Target, a ubiquitin-like domain-containing protein from Steinernema hermaphroditum: MFMTEQSLLLYVICLGPDNQELHARINIRCEMNYVRQEYARHFGYNPDMLTIFYKDREVGGHDTPMTLGMTGLNEELEFYTHSIGDPFE

Starting binder, a nanobody (VHH) of 121 residues: QVQLQESGGGLVQAGGSLRLSCTYSGQITRIYRFGWFRQAPGKERETVATIRLFGGSTQYADAVKGRFTISRDNAKDTVYLEMNSLKPEDTAVYYCASRTPGSRGTGEVNWGQGTQVTVSS

Co-folded model of the target and the binder:
């Protein structure tokens, strides 16, 4: 069975602050840093202030759908922003 | 809700060592960061050290770099702060805190009750 490059794409729903949603088709090897940058650019965030969660796991910038174990057609990423004065910043 | 309990504080002479423990319990499955913070009398609370749950990367305040080590033991649901080469300036109440996702768009911080560390000269 041959797989084309199109068969390696996933549909991802990026769910963030203020019900800001971004839907994307991404390669299973796409690094999450690229997704963070695109979400930040689209909605006007500083990408360094965004934290991404996949299910119960914080997503690192070099994670990919493959390393996160994404297998579904409609995977969800949760985006959280840091506030000024956050003690962890 | 996440509950945090610090222990291991006390009186120690300058140059000495102390290990603080922070045991966490409750709704702990979404914790993604832990930190140690301190507050000396008459001063604002300040960050001492933080650790990310996944990947384990750490950050330290400049004043403690090379002397303090934050670590986590997942099997015991405990975060540690190993403090070496203690100085009187390290005297403070030390707090453990955890960070979890809160409402969409904001994180939530849960604090322990604090443990006193006193470093005599």
């Amino acid at each position: 069975m041959f797989m084309t490059e199109q068969s390696l794409l996933l549909y991802v729903i990026c769910l963030g602050p203020d019900n800001q949603e971004l839907h994307a088709r991404i390669n299973i090897r796409c690094e999450m840093n690229y997704v963070r940058q695109e979400y930040a650019r689209h909605f006007g965030y500083n990408p360094d202030m965004l934290t991404i969660f996949y299910k119960d796991r914080e997503v690192g910038g070099h994670d990919t759908p493959m390393t996160l174990g994404m297998t579904g057609l409609n995977e969800e990423l949760e985006f959280y922003t840091h506030s000024i004065g956050d003690p962890f910043e | 809700q996440v509950q945090l309990q610090e222990s291991g504080g006390g009186l120690v002479q300058a140059g000495g060592s102390l290990r603080l423990s922070c045991t966490y319990s409750g709704q702990i499955t979404r914790i993604y960061r832990f930190g140690w913070f301190r507050q000396a009398p008459g001063k604002e609370r300040e960050t001492v050290a933080t650790i990310r749950l996944f990947g384990g990367s750490t950050q330290y305040a400049d004043a403690v770099k090379g002397r303090f080590t934050i670590s986590r033991d997942n099997a015991k649901d405990t975060v540690y702060l190993e403090m070496n080469s203690l100085k009187p300036e390290d005297t403070a109440v030390y707090y453990c805190a955890s960070r979890t996702p809160g409402s969409r768009g904001t994180g939530e911080v849960n604090w322990g009750q604090g443990t006193q560390v006193t470093v005599s000269s």

The target site spans strand residues Leu15 to Pro17, Thr51, Phe53 and Glu78 to Thr81, and loop residues Asp56 to Glu58, His82 and Asp86 to Glu89. Nanobody numbering is sequential, and every replacement is in the nanobody. All structures and binding effects here come from computation, not measurement. Each mutant is made from, and compared with, the current lead, which at first is the starting design.

Problem. G105T replaces a glycine in CDR3. The starting design has no reliable pose, so the glycine's contacts are unknown. Characterise the predicted effect on binding.

Solution. Neutral: predicted binding is essentially unaltered, and the lead stays. The pose remains uncertain, suggesting that threonine's short side chain is not enough to anchor the loop.

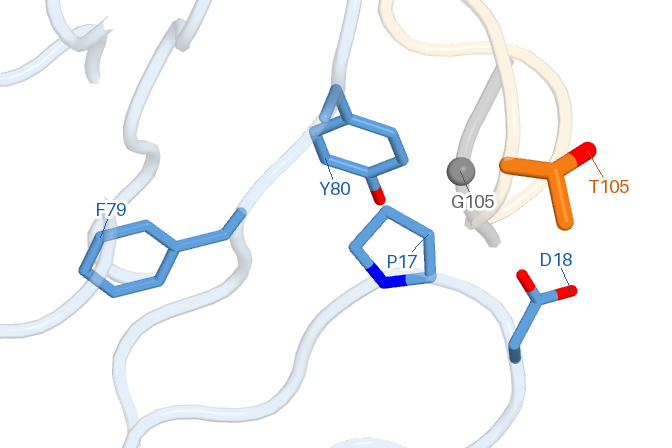
G105T near target Pro17, Asp18, Phe79 and Tyr80, with the old side chain gray, the new one orange and the target's residues blue. Here and below, any dashes link polar atoms that lie close in one sampled model; the discussion ignores those that don't recur across predictions.

Problem. G105Y replaces the same glycine, whose contacts are unknown. How would you describe the predicted impact on binding?

Solution. Positive, most likely, and this mutant becomes the current lead. A pose emerges in which Tyr105 packs against target Leu15, Gly16, Pro17, Glu78 and Tyr80, while its backbone hydrogen-bonds to that of target Thr81. A broad ring can probably cover this patch as glycine and threonine cannot.

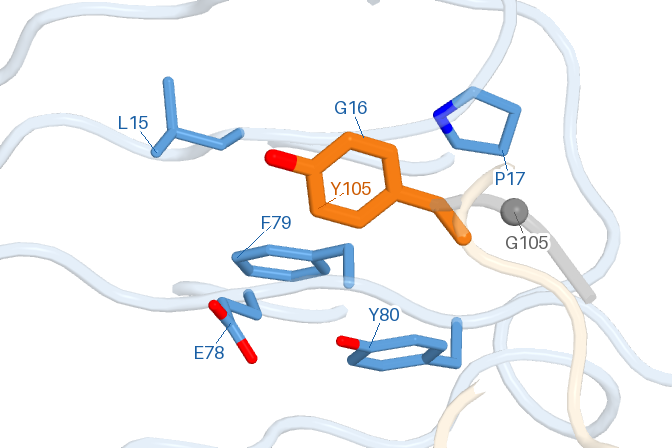
G105Y near target Leu15, Gly16, Pro17, Glu78 and Tyr80.

Problem. Arg30 in CDR1 forms salt bridges with target Asp56 and Glu78, and hydrogen bonds with target Tyr80 and the Lys55 backbone. Is R30S predicted to strengthen or weaken the complex?

Solution. It does neither in the model, and is not kept. Ser30 has no lasting contact with the target, so the arginine's interactions seem dispensable. Exposed salt bridges often gain little over contact with water.

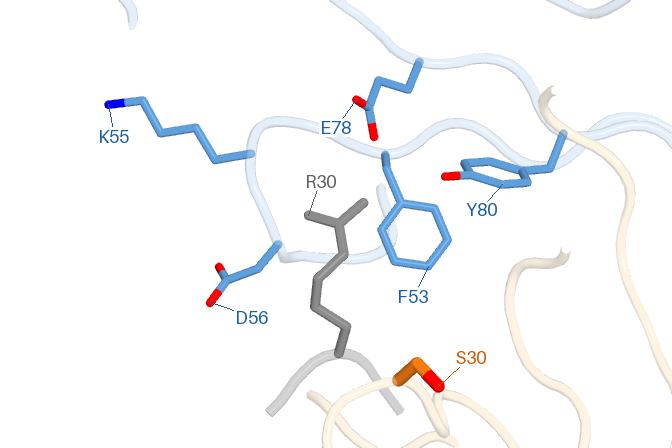
R30S near target Lys55, Asp56, Glu78 and Tyr80.

Problem. R30V replaces the same arginine, which bonds to target Lys55, Asp56, Glu78 and Tyr80. Characterise the predicted effect.

Solution. Unfavourable: predicted binding suffers, and the lead is unchanged. The pose becomes unreliable. Since serine is tolerated, lost arginine contacts cannot be the whole reason; branched, nonpolar valine may suit this loop or its polar surroundings poorly.

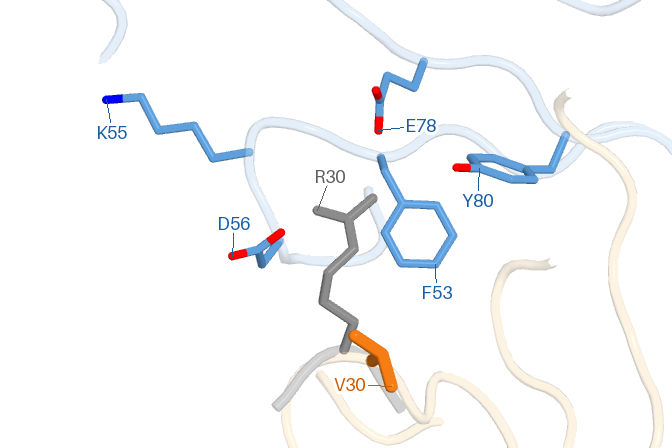
R30V near target Lys55, Asp56, Glu78 and Tyr80.

Problem. Ser98 in CDR3 just grazes target Phe88. How would you describe the predicted impact of S98F?

Solution. Negative, most likely, so Ser98 stays. The mutant has no dependable pose. Although two aromatic rings can pack well together, there may be no room for the new one at the base of CDR3.

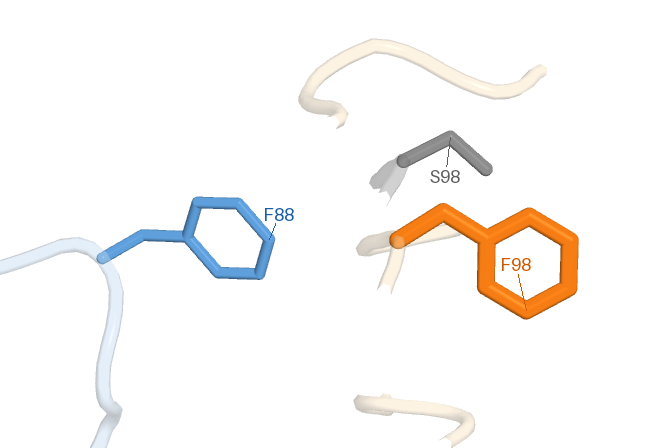
S98F near target Phe88.

Problem. Gly102 in CDR3 lightly brushes target Tyr80. Is G102V expected to strengthen or weaken the complex?

Solution. It weakens the modelled complex and is dropped. No clear pose survives to show why, but the loop may need glycine's small size or its freedom to adopt unusual backbone angles.

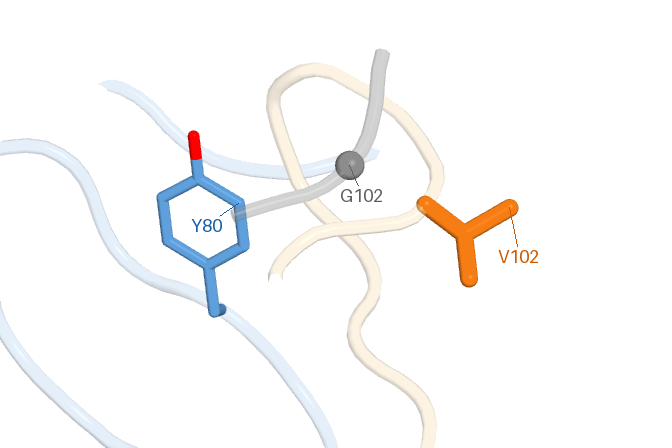
G102V near target Tyr80.

Problem. Gly35 in CDR1 makes marginal contact with target Phe88, and Arg52 in CDR2 forms a salt bridge with target Glu58. Characterise the predicted effect of G35R+R52F.

Solution. Strongly unfavourable: predicted binding suffers greatly, and neither replacement is kept. The mutant cannot be placed reliably. Arginine at 35 may crowd target Phe88, and phenylalanine at 52 cannot pair with a carboxylate, but their effects cannot be separated.

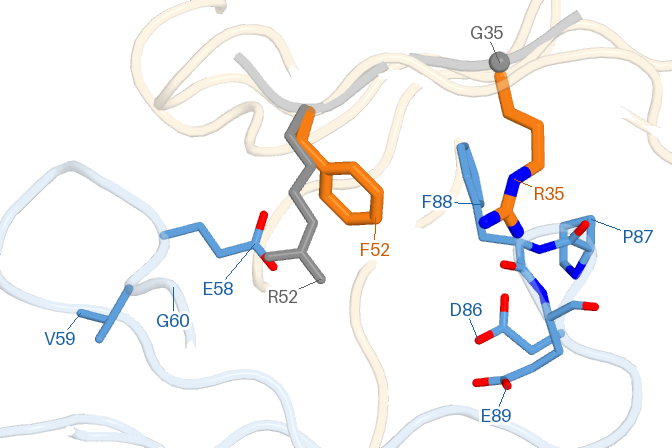
G35R+R52F laid onto the earlier design's pose, near target Glu58 and Phe88.

Problem. R52K changes only the arginine that pairs with target Glu58. How would you describe the predicted impact?

Solution. Negligible, most likely, and Arg52 stays. Lys52 retains the positive charge but makes no persistent target contact. This particular salt bridge therefore appears optional, at least when a flexible, charged side chain remains.

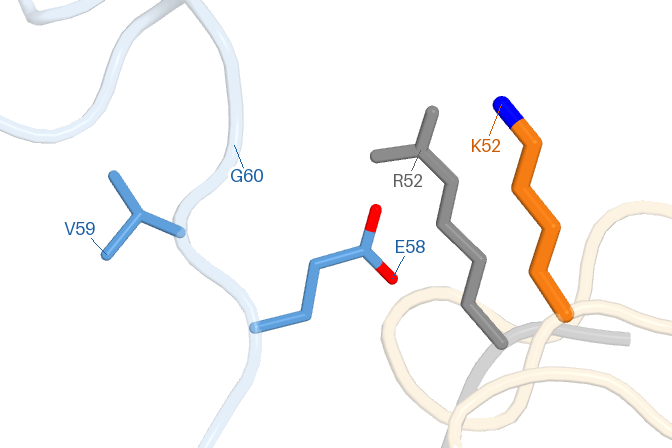
R52K near target Glu58, Val59 and Gly60.

Problem. G35S+R52W replaces the glycine at the edge of target Phe88 and the arginine paired with target Glu58. Is it predicted to strengthen or weaken the complex?

Solution. It weakens the modelled complex severely and is discarded. The pose is again uncertain. Given the lysine result, losing the salt bridge is an unlikely sole cause. Position 35 may admit no side chain, a bulky neutral ring may not suit position 52, or both.

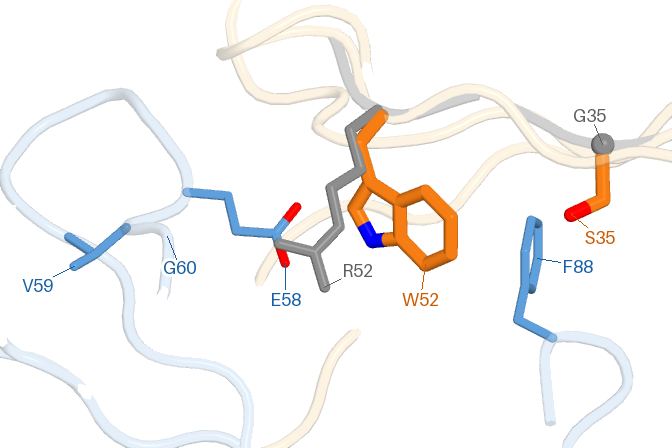
G35S+R52W laid onto the earlier design's pose, near target Glu58 and Phe88.

Problem. Arg99 in CDR3 lies against target His82 and Phe88 and forms a salt bridge with target Asp86. Characterise the predicted effect of R99Y.

Solution. Unfavourable: predicted binding suffers, so Arg99 remains. No trustworthy pose is found. Arginine probably fits because it offers both packing surface and a charge for the acidic loop, whereas tyrosine offers only the surface.

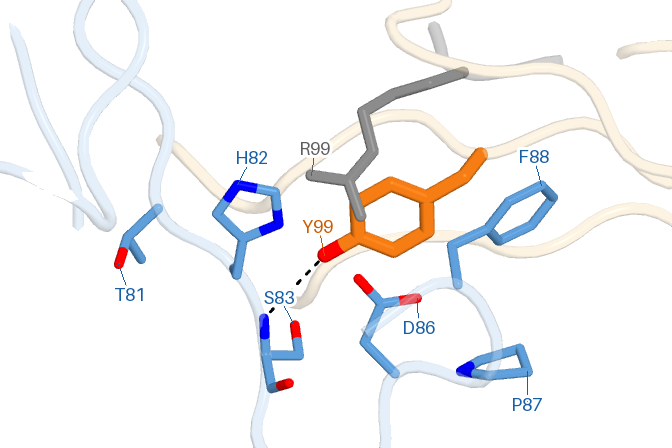
R99Y near target His82, Asp86 and Phe88.

Problem. Pro101 in CDR3 rests on target Phe53 and Tyr80. How would you describe the predicted impact of P101R?

Solution. Strongly positive, most likely, and this mutant becomes the current lead. Arg101 preserves the packing on both rings and adds salt bridges to target Asp56 and Glu78. Nanobody Arg30 gives up its bridges to those acids and its hydrogen bond to the target Lys55 backbone. Position 101 seems the better place for the charge, since one side chain there serves rings and acids together.

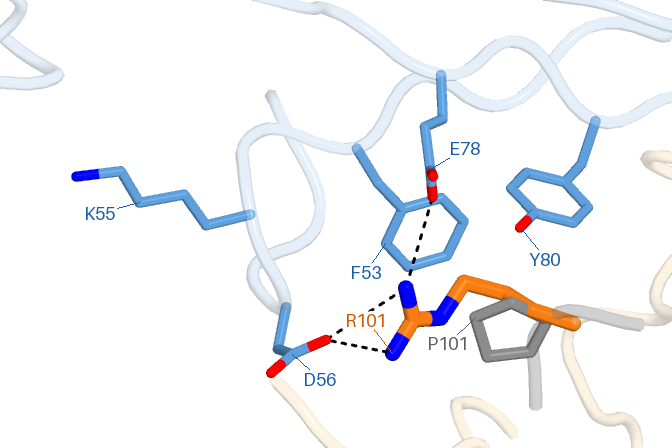
P101R near target Phe53, Asp56, Glu78 and Tyr80.

Problem. Tyr105 covers target Leu15, Gly16, Pro17, Glu78 and Tyr80 and shares a backbone hydrogen bond with target Thr81. Is Y105F expected to strengthen or weaken the complex?

Solution. It does neither in the model, and Tyr105 stays. Phe105 makes the same contacts, which suggests that the ring does the work and the hydroxyl adds little.

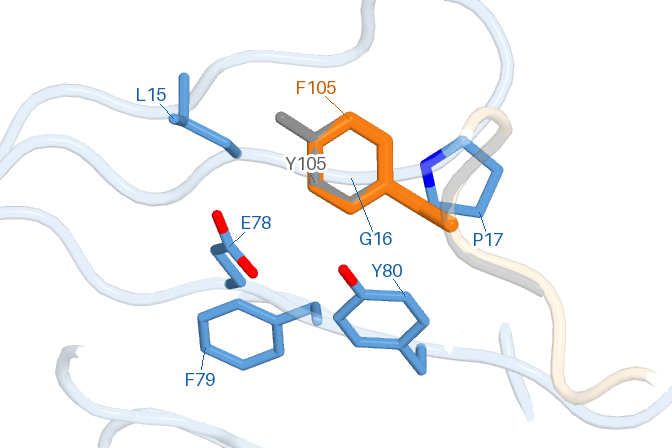
Y105F near target Leu15, Gly16, Pro17, Glu78 and Tyr80.

Problem. In CDR1, Thr29 has no consistent target contact, while Tyr32 packs against target Phe53. Characterise the predicted effect of T29S+Y32I.

Solution. Strongly unfavourable: predicted binding suffers greatly, and the pair is rejected. The pose is no longer reliable. Losing the aromatic contact at 32 is a plausible cause, though this mutant alone cannot clear T29S.

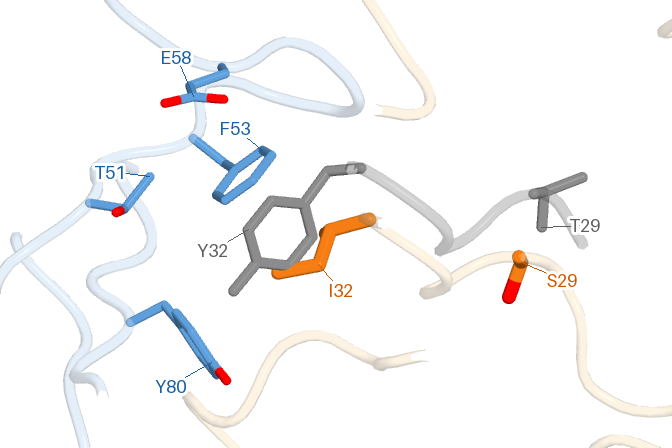
T29S+Y32I near target Thr51, Phe53, Glu58 and Tyr80.

Problem. Phe34 in CDR1 only skims target Phe88, and Arg104 in CDR3 only skims target Pro17. How would you describe the predicted impact of F34M+R104G?

Solution. Positive, most likely, and both replacements enter the current lead. Met34 and Gly104 touch the same residues just as faintly, so contacts do not explain the gain. The loops may settle more easily, but neither replacement can be credited alone.

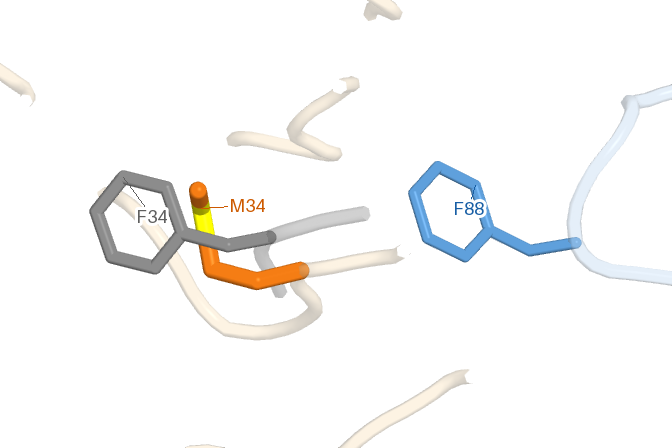
F34M near target Phe88.

Problem. Thr29 still makes no regular target contact, and Gly107 in CDR3 shares a backbone hydrogen bond with target Thr81. Is T29S+G107T predicted to strengthen or weaken the complex?

Solution. It weakens the modelled complex and is not kept. Ser29 likewise holds no contact. Thr107 retains the backbone bond, packs against target His82 and hydrogen-bonds to the target Ser83 backbone. The nanobody's Tyr105 gains a backbone hydrogen bond to target Thr81, and its Tyr32 takes over from its Phe54 in packing on target Glu58. These added contacts do not explain the decline. Loop strain is possible, but neither replacement is tested alone.

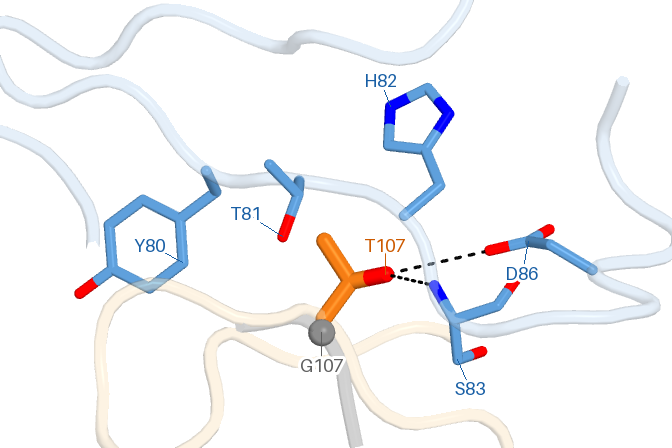
G107T near target Thr81, His82 and Ser83.

Problem. Phe54 in CDR2 lies across target Arg57 and Glu58. Characterise the predicted effect of F54R.

Solution. Unfavourable: predicted binding suffers, and Phe54 stays. Arg54 packs against target Glu58, hydrogen-bonds to its backbone and forms a salt bridge with target Asp63, but it also comes close to target Arg57. That repulsion, together with the lost ring, probably outweighs the new bonds.

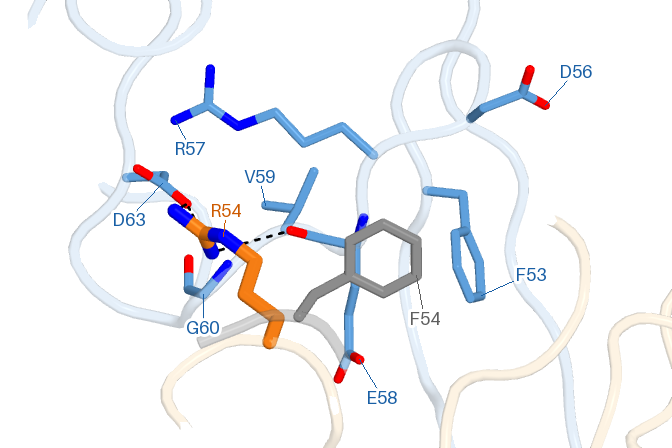
F54R near target Arg57, Glu58 and Asp63.

Problem. In the current lead, Tyr32 packs against target Thr51 and Phe53. How would you describe the predicted impact of Y32I by itself?

Solution. Strongly negative, most likely, so Tyr32 is retained. Ile32 still reaches target Phe53 but not Thr51, and nanobody Arg33 loses its salt bridge with target Glu58. The tyrosine probably both covers this surface and positions its neighbour. Y32I alone could thus account for the T29S+Y32I result.

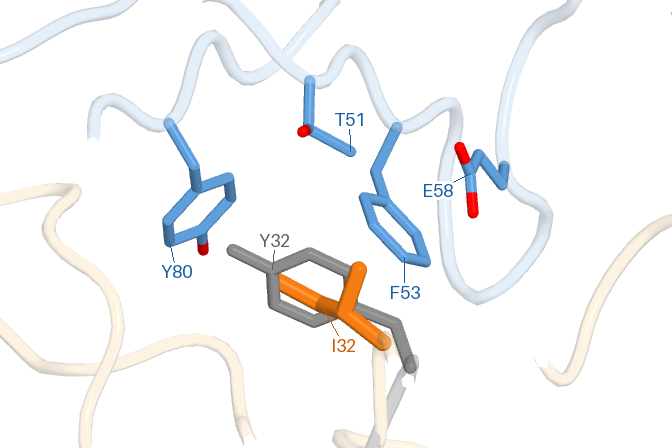
Y32I near target Thr51, Phe53 and Glu58.

Problem. Arg52 forms a salt bridge with target Glu58, and Phe54 packs against target Arg57 and Glu58. Is R52Y+F54M expected to strengthen or weaken the complex?

Solution. It weakens the modelled complex, and the lead stands. Tyr52 packs on target Glu58 without pairing with its charge, Met54 merely grazes target Asp56, and nanobody Arg33 also loses its bridge to Glu58. Reduced charge pairing and poorer packing may both contribute, and the cost cannot be assigned to either replacement.

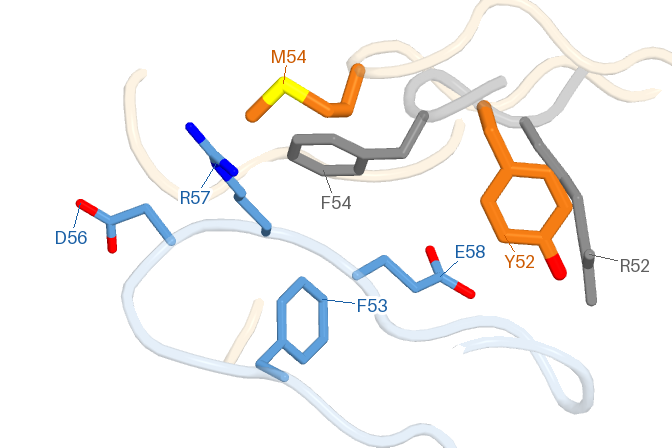
R52Y+F54M near target Asp56, Arg57 and Glu58.

The best design overall carries F34M+P101R+R104G+G105Y. Its predicted binding is far better than that of the starting design, although its interface is modelled with only moderate confidence.

Final sequence: QVQLQESGGGLVQAGGSLRLSCTYSGQITRIYRMGWFRQAPGKERETVATIRLFGGSTQYADAVKGRFTISRDNAKDTVYLEMNSLKPEDTAVYYCASRTRGSGYTGEVNWGQGTQVTVSS

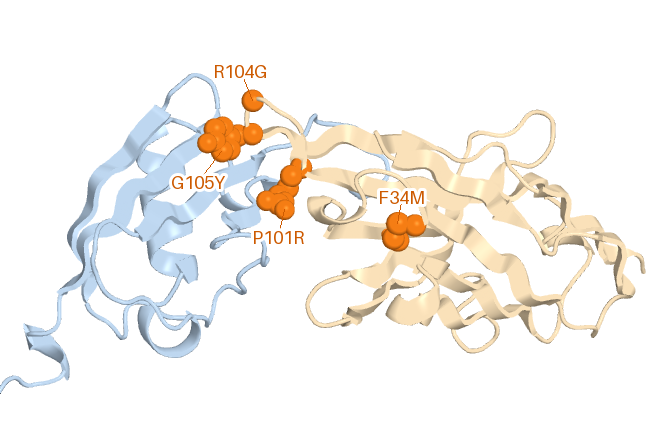
The whole final complex, with the target pale blue, the binder pale orange and the side chains that differ from the start as orange spheres.

For this target, the predictions favour aromatic rings on the packing surfaces and arginines where rings and acids meet. Nanobody position 105 wants tyrosine or phenylalanine over target Leu15 to Pro17 and Tyr80, with the backbone at 105 and 107 bonding to target Thr81. Nanobody Arg101 suits target Phe53, Tyr80, Asp56 and Glu78, and nanobody Arg99 suits target His82, Phe88, Asp86 and Glu89. Tyrosine is favoured at 32, against target Thr51 and Phe53, and phenylalanine at 54, against target Arg57 and Glu58. That glutamate also pairs with nanobody Arg33 and Arg52, although lysine is tolerated at 52. The nanobody's Phe37, Thr50, Ala97, Val109 and Trp111, none of them varied, enclose the target's Pro87 and Phe88 segment. Met34 and Gly104 are favoured as a pair.

The predictions argue against isoleucine at nanobody position 32, valine at 30 or 102, a ring at 98 or 99, and a positive charge at 54 beside target Arg57. With less certainty, because these changes come only in pairs, they also discourage replacing nanobody Gly35 or Gly107 and putting an aromatic side chain at 52.